Designing a minibinder against a Hit-family protein

How can a small helical protein hold a surface made largely of loops, where greasy side chains lie among charges and exposed backbone? Covering the nonpolar groups is only part of the problem, since polar groups that lose their water need new partners. The target here is a Hit-family protein from Bacteroidota, possibly a single domain of it. All structures and binding outcomes are computed, and none is measured.

Target sequence: MNNNNIFQKIINNEILAYKVAENYDHLAFLDIYPIKIGHTLIIPKKSNRDKIFSLSEKEFISIMSFTRKVAIGIEKVIPCNRVGIFVMGFEIPHVHIHLIPMDKESDGNFSKNRMVLSSKKFQILSEKIEKSIQKI

Starting 65-residue binder: SSEISYIMRYIPFMLRLLQEAREELEEAEEEGEEGDEEEIAEIIKTARKYQKTLRNLMELLAEAQ

Predicted structure:
């Protein structure tokens, strides 16, 4: 297991991320090169597991429950047909779940060109999603 | 590695954010009097977070290589 990866540094506030939700066990933050506006990553804070199915059943249920709450919050404020859930895991050896607001199947294509957003846009977006999740 | 590639993408993202903060600070200092002191303080705080992140990204990159 890699205990010193970029997601560990984000958890520890050593690397900035646009956080939208957090509890004792989990963190949700915006992808900085999103496929769609509102593309969010969810990670466990207390696990260094690489693969999602290496999580215990309790850990898996807990992160999926958090993921559902985040997805509901996104859907309330980001115009989209639905929110897709994806686990890929080839880049960073730390469990992470993608939530992508989708209007068509190609919005789930990870080879798709990524968006570049200003810091102001990220700040507004993260605040909007965070407030939505907090009302749940 | 894939993680090195991810870190390498994060660096130019943070450099762009830092440049934006520097430009905002320059504008606030040119306009500013009393109200702008709080704005200037927030911009500086934000820029320091970006600088810390860049420093930590560079350290992480060096460790991964």
């Amino acid at each position: 297991m890699n205990n010193n990866n970029i997601f560990q540094k984000i958890i520890n506030n050593e690397i900035l991320a646009y956080k939208v939700a957090e509890n004792y066990d989990h963190l949700a933050f915006l992808d900085i090169y999103p496929i769609k506006i509102g593309h969010t990553l969810i990670i466990p804070k207390k696990s260094n597991r690489d693969k999602i199915f290496s999580l215990s059943e309790k850990e898996f249920i807990s992160i999926m429950s958090f993921t559902r709450k985040v997805a509901i919050g996104i859907e309330k404020v980001i115009p989209c047909n639905r929110v897709g859930i994806f686990v890929m895991g080839f880049e960073i050896p730390h469990v992470h779940i993608h939530l992508i607001p989708m209007d068509k199947e190609s919005d789930g294509n990870f080879s798709k060109n990524r968006m570049v957003l200003s810091s102001k846009k990220f700040q507004i977006l993260s605040e909007k999603i965070e407030k939505s999740i907090q009302k749940i | 590695s894939s993680e090195i590639s991810y870190i390498m993408r994060y660096i130019p993202f943070m450099l762009r954010l830092l440049q934006e903060a520097r430009e905002e600070l320059e504008e606030a200092e040119e306009e500013g009097e009393e109200g702008d002191e709080e704005e200037i303080a927030e911009i500086i705080k934000t820029a320091r977070k970006y600088q810390k992140t860049l420093r930590n990204l560079m350290e992480l990159l060096a460790e991964a290589q």

The binder meets the target with two helices. Every edit is to the binder, and each mutant is compared with the template, the best design so far.

Is the mutant with Arg16 to Met and Glu20 to Asp worth making for tighter binding? No, it is predicted to bind worse. In the first helix, Arg16 hydrogen-bonds to the backbone of target Leu117, and Glu20 to the side chain and backbone of target Ser119. Both replacements only graze this region. Met lacks the donor groups, and the shorter Asp may fall short.

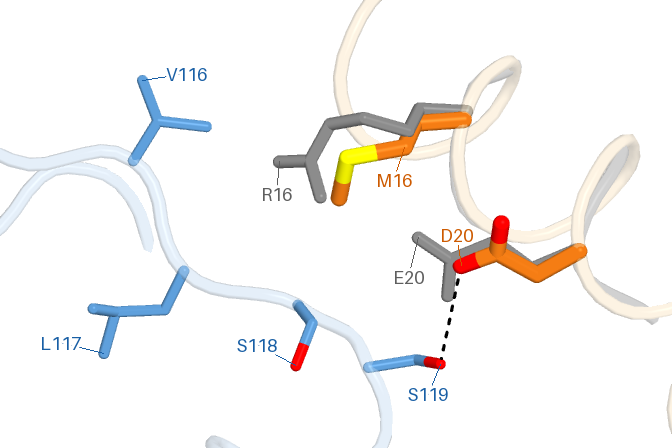
Arg16 to Met and Glu20 to Asp near target Leu117 and Ser119, with old side chains gray, new ones orange and target residues blue. Each close-up shows one of several predicted models, with close polar atoms joined by dashes; some don't hold up in repeat predictions, and the text doesn't count them.

Do Phe13 to Met and Arg16 to His weaken or strengthen the grip? They weaken it in the model. Phe13, on the first helix, lies against target Tyr18, Ile32, Tyr33 and Phe122. Met keeps only Phe122 of these and adds Ser119, perhaps because a flexible chain covers less than a ring. His16 also loses the bond to target Leu117.

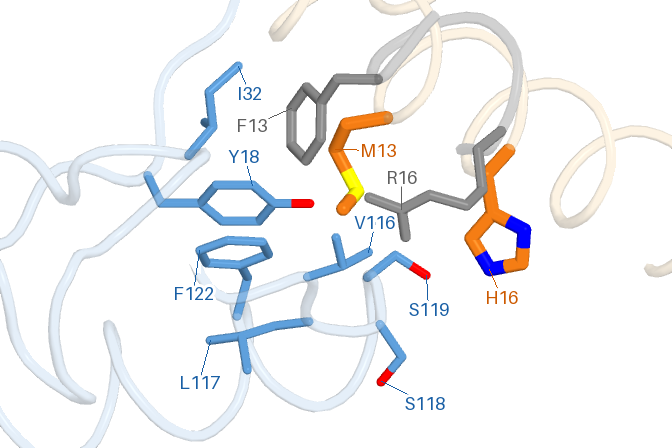
Phe13 to Met and Arg16 to His, with target Tyr18, Ile32, Leu117 and Phe122.

What are Tyr10 to Phe and Leu60 to Gln likely to do to binding? They are predicted to diminish it. Without its hydroxyl, position 10 on the first helix loses its bond to the backbone of target Leu16, along with its contact with target Ile6. Gln60, on the second helix, gains a bond to the backbone of target Asn4 but puts a polar group beside Ile6. Either edit could be responsible.

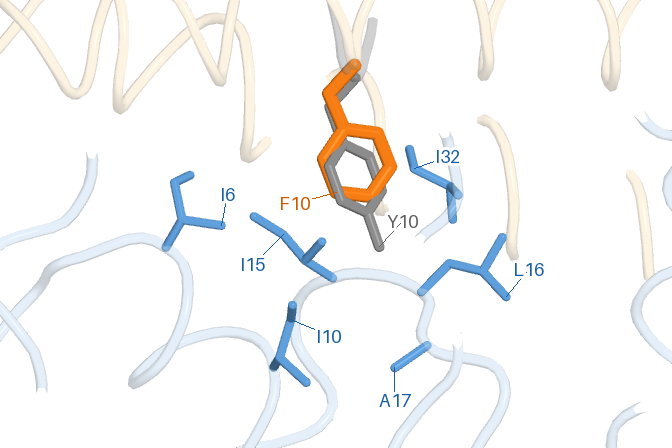
Tyr10 to Phe, with target Ile6, Ile15, Leu16 and Ile32.

If we make Arg16 to Lys and Thr53 to Ser, do we lose affinity? No, predicted affinity holds, and the template stays. Lys16 gives up the bond to target Leu117, which suggests that it is dispensable. On the second helix, Ser53 stops packing against target Leu16 but keeps the hydroxyl that bonds to its backbone.

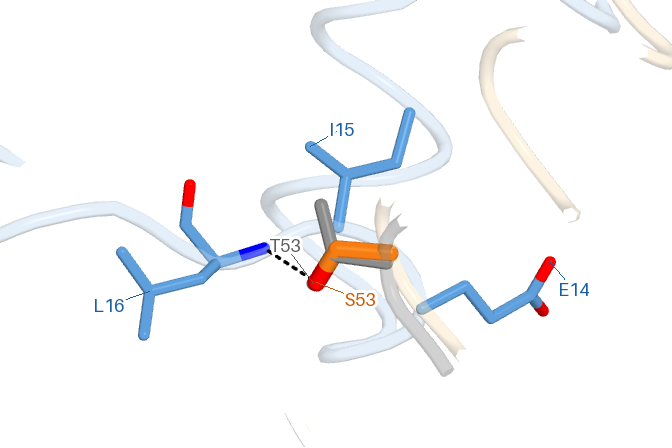
Thr53 to Ser beside target Glu14, Ile15 and Leu16.

Do Phe13 to His and Leu60 to Tyr favour binding or disfavour it? The prediction disfavours it strongly. The model cannot place this mutant reliably, so there are no new contacts to read. A polar ring may suit the greasy surroundings of position 13 poorly, and Tyr may be too bulky at 60, but both are guesses.

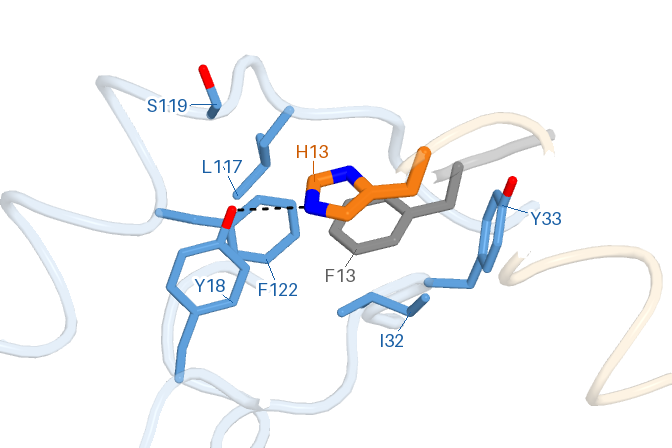
Phe13 to His, with target Tyr18, Ile32, Tyr33 and Phe122.

Would Glu3 to Tyr with Thr53 to Val be worth synthesizing? No, its predicted binding is weaker. Near the start of the first helix, Tyr3 retains the contacts of Glu3 and adds packing on target Ile6. Val53 resembles Thr in shape but has no hydroxyl, and it loses both the bond and the packing with target Leu16, a plausible cost.

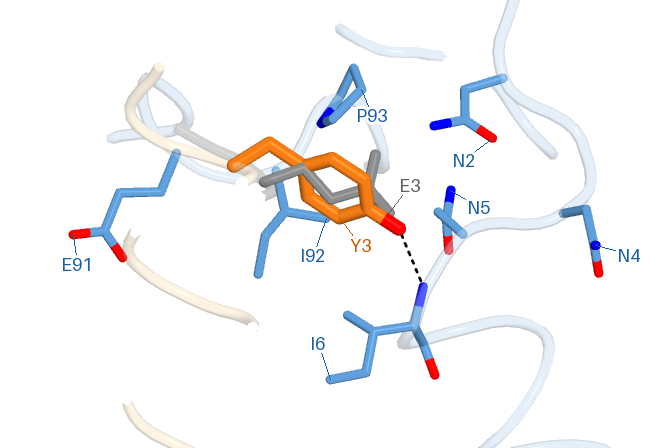
Glu3 to Tyr among target Asn5, Ile6, Glu91 and Ile92.

Is the grip weaker or stronger with Glu3 to Gln and Glu24 to Asp? It is predicted to be stronger, and this mutant becomes the template. Gln3 keeps the bonds to the backbones of target Ile6 and Glu91 but leaves Ile92. Position 24, on the first helix, has no lasting contact before or after. The contacts do not explain the gain, though removing a negative charge near target Glu91 may help.

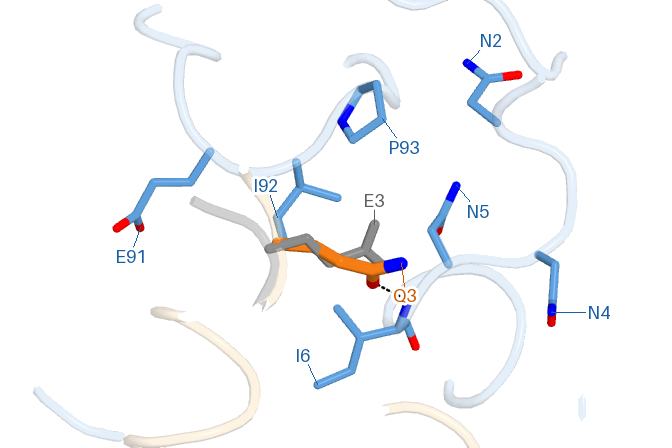
Glu3 to Gln, with target Asn5, Ile6, Glu91 and Ile92.

What should we expect from Glu20 to Leu and Glu63 to Arg? Much weaker predicted binding. In this template Glu20 rests on target Ser118 and bonds to the backbone of Ser119, while Glu63, late in the second helix, bonds to target Asn4. Leu and Arg merely brush these sites, and neither offers a carboxylate to accept a hydrogen bond.

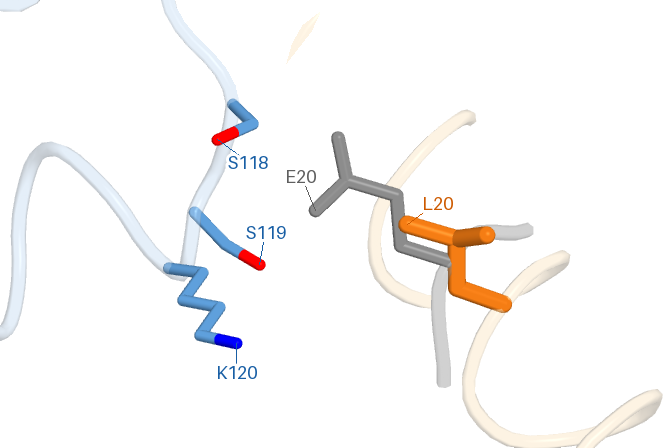
Glu20 to Leu beside target Ser118, Ser119 and Lys120.

Does affinity suffer with Gln3 to Ser and Glu20 to Gln? Yes, it falls sharply in the model. Ser3 keeps only the backbone-to-backbone bond with target Glu91, apparently too short for Asn5 and Ile6. Gln20 has the length of Glu yet makes no lasting contact, which hints that charge matters there.

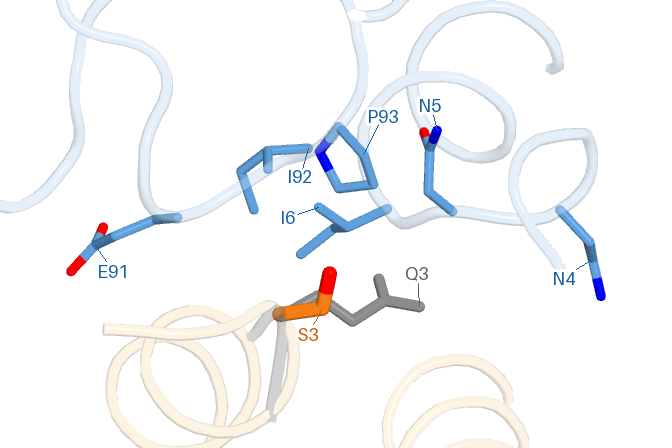
Gln3 to Ser, with target Asn5, Ile6 and Glu91.

Is binding favoured or disfavoured by Gln3 to Tyr and Arg16 to Lys? Disfavoured, by prediction. Tyr3 adds packing on target Ile6 and Ile92, while Lys16 lets go of target Val116 and Leu117. Binder Glu20 also loses its bond to the backbone of target Ser119. Since Lys16 was tolerated earlier, suspicion falls on Tyr3, despite its extra contacts.

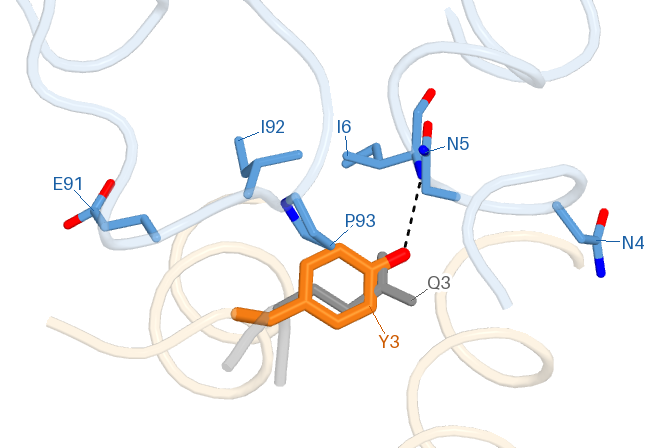
Gln3 to Tyr, with target Asn5, Ile6 and Ile92.

Is a mutant with Tyr6 to Asn and Asn56 to Tyr worth making? No, it is expected to bind far worse. Tyr6, on the first helix, covers target Ile6, Phe7 and Ile92, whereas the small, polar Asn reaches only Ile92. On the second helix, Tyr56 still touches target Glu14 but loses the bond to its backbone. Both losses could contribute.

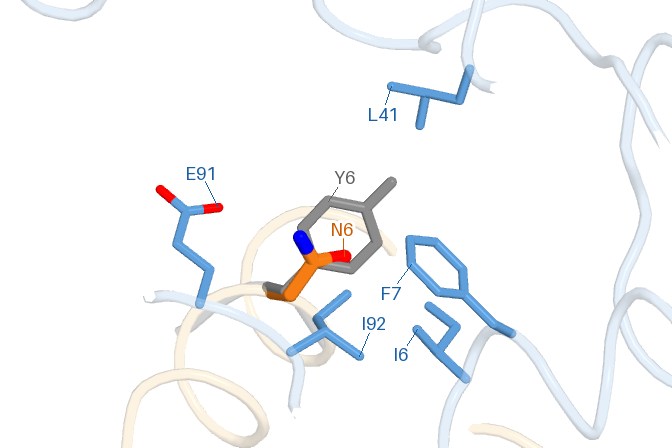
Tyr6 to Asn facing target Ile6, Phe7 and Ile92.

Do Gln3 to Glu and Phe13 to Thr loosen or tighten the grip? They loosen it greatly in the model. Glu3 regains its starting contacts, including target Ile92, but reverses part of the earlier improving pair. Thr13 holds only target Ile32 and leaves the aromatic residues there, probably the larger cost.

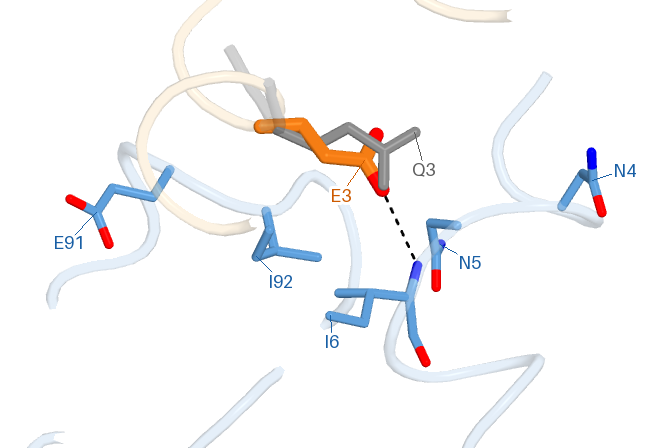
Gln3 to Glu, with target Asn5, Ile6, Glu91 and Ile92.

What are Tyr6 to Phe and Leu17 to Ala likely to do? They are predicted to enhance binding, so both pass into the template. Phe6 covers the same target Ile6, Phe7 and Ile92, with no hydroxyl to bury. Further along the first helix, Ala17 nearly withdraws from target Ser119. Binder Phe13 now reaches Ser119 and leaves Tyr33, Asp24 forms a salt bridge with target Lys120, and Arg16 releases Leu117. The smaller residue may let the helix settle differently, but neither edit is tested alone.

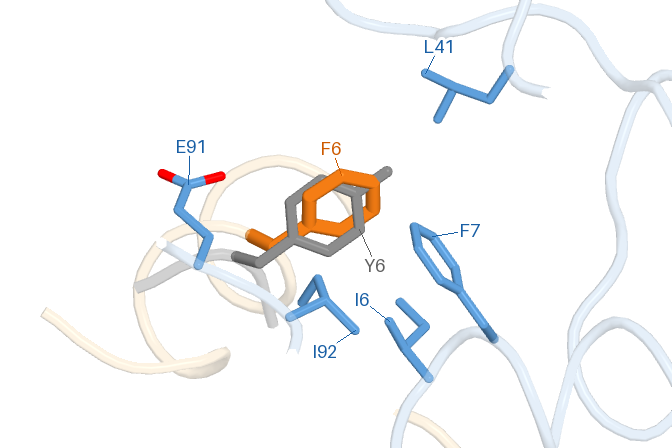
Tyr6 to Phe against target Ile6, Phe7 and Ile92.

If we make Ala17 to Thr and Glu63 to Lys, do we lose affinity? Yes, predicted affinity falls. Thr17 restores packing on target Ser119, while Lys63 loses the bond to target Asn4. That lost bond, or renewed bulk at position 17, could account for the drop.

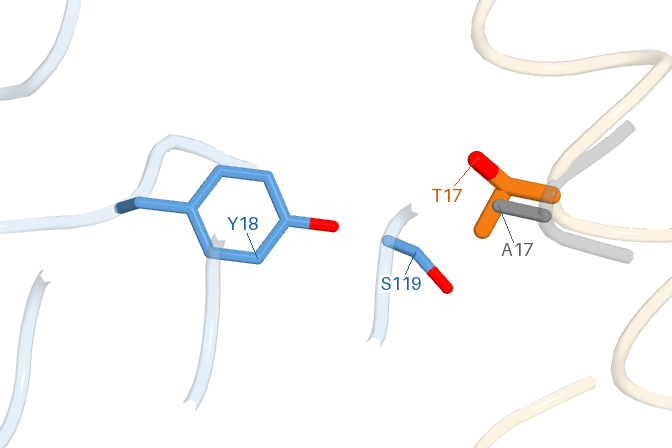
Ala17 to Thr near target Tyr18 and Ser119.

On this newer template, do Arg16 to Lys and Thr53 to Ser favour binding or disfavour it? Neither, the model suggests, and they are not kept. Arg16 now only skims target Val116, so Lys has little to lose. Ser53 again keeps the bond to the backbone of target Leu16, although binder Tyr10 loses its own bond to that residue.

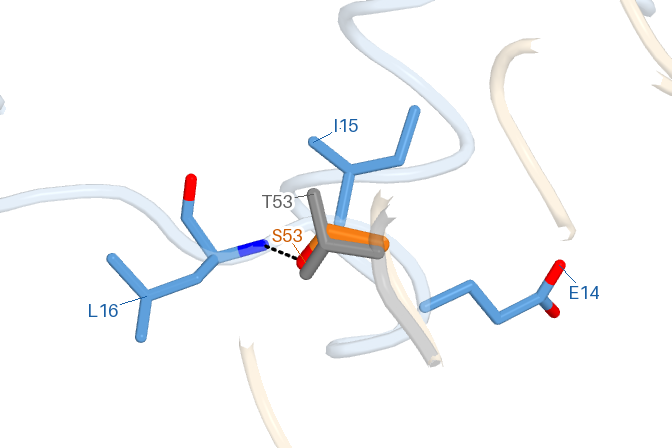
Thr53 to Ser, with target Glu14, Ile15 and Leu16.

Are Thr46 to Met and Lys52 to Arg worth synthesizing together? Probably not, as predicted binding looks unchanged. Both sit on the second helix. Met46 just reaches target Leu16, where Thr made no lasting contact, and Arg52 trades a bond to the backbone of target Asn13 for glancing contacts with Asn13 and Glu14.

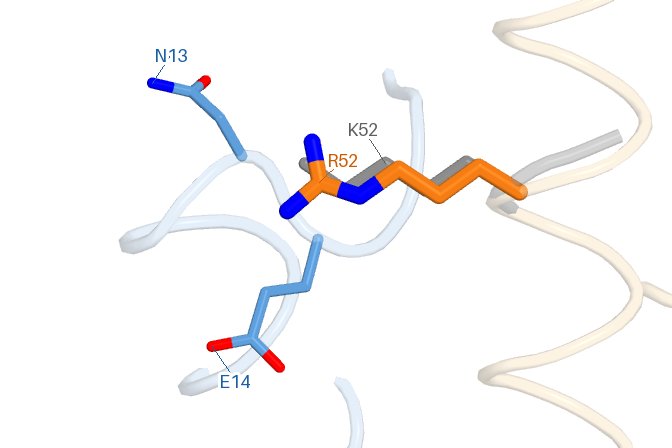
Lys52 to Arg beside target Asn13 and Glu14.

Do Thr53 to Ile and Leu60 to Tyr weaken or strengthen the hold? They are predicted to weaken it greatly. Ile53 still packs on target Ile15 and Leu16 but cannot bond to the backbone. Tyr60 gains a bond to the backbone of target Asn4 while losing Ile6. Each edit gives up something that the new residue apparently cannot replace.

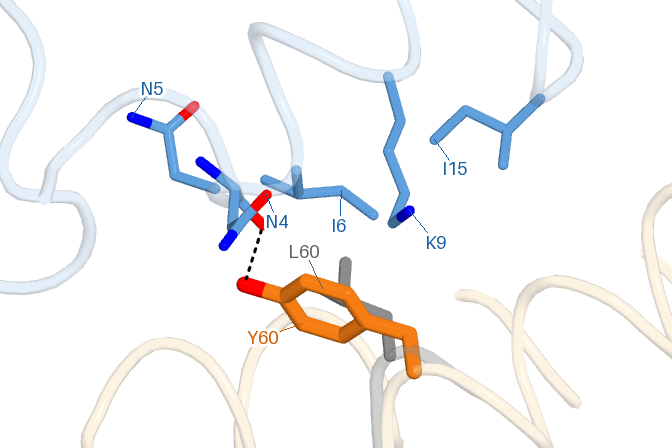
Leu60 to Tyr among target Asn4, Asn5, Ile6 and Lys9.

What are Arg16 to Lys and Asp24 to Glu likely to do to binding? Next to nothing is predicted, so the template stands. Lys16 drops a faint contact with target Val116, and Glu24 preserves the salt bridge with target Lys120. The target's flexible lysine seems able to meet an acid of either length.

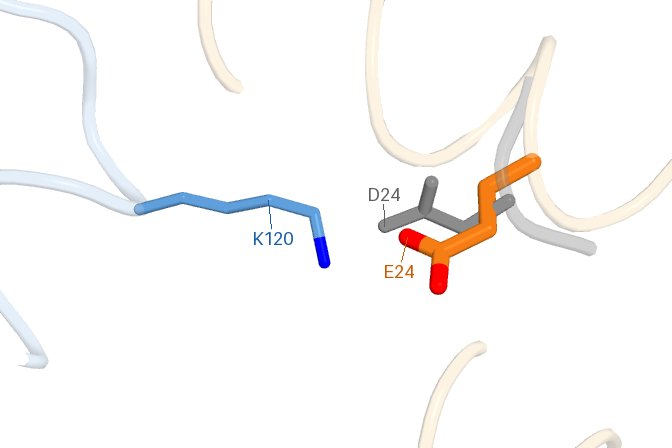
Asp24 to Glu opposite target Lys120.

Do Lys49 to Arg and Met58 to Arg cost affinity? No, computed affinity is about the same, and the edits are not adopted. On the second helix, Arg49 lies against target Leu16 as Lys did, presumably through its hydrocarbon stem. Position 58 makes no lasting target contact with either side chain.

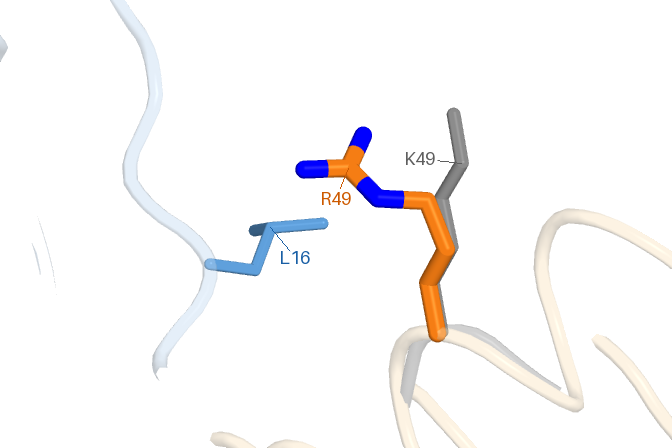
Lys49 to Arg beside target Leu16.

The best design overall carries Glu3 to Gln, Tyr6 to Phe, Leu17 to Ala and Glu24 to Asp. It is predicted to bind better than the start, and its interface is modelled with confidence.

Final sequence: SSQISFIMRYIPFMLRALQEAREDLEEAEEEGEEGDEEEIAEIIKTARKYQKTLRNLMELLAEAQ

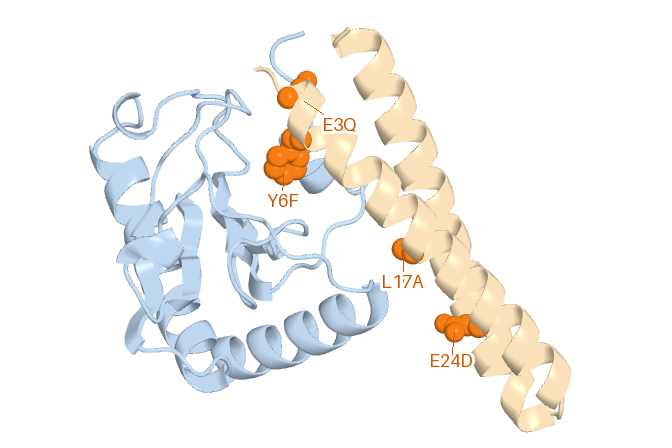
The final complex, with the target pale blue, the binder pale orange and side chains that differ from the start as orange spheres.

What does this target want from a binder? Because the edits come in pairs, preferences at single positions are inferences. The predictions favour an aromatic row on the first helix: Phe6 over target Ile6, Phe7 and Ile92, Tyr10 against target Ile15 and Ile32, and Phe13 among target Tyr18, Ile32 and Phe122. On the second helix, they favour Leu60 against target Ile6.

Around this core, they favour polar groups matched to the target's loops. These are Gln3 near target Asn5, Glu20 at target Ser119, a small hydroxyl side chain at 53 for the backbone of target Leu16, Asn56 for the backbone of target Glu14, and Glu63 at target Asn4. A small residue suits position 17, and either acid serves at 24. Binder Arg9 pairs with target Glu91 but is never varied, while positions 16, 46, 49, 52 and 58 tolerate the swaps in the neutral mutants.

The predictions argue against shrinking the rings at 6 and 13 or making them more polar, replacing Glu20, removing the hydroxyl at 10 or 53, putting Tyr at 3 or 60, and placing a positive charge at 63. Added contacts alone are no promise of tighter predicted binding.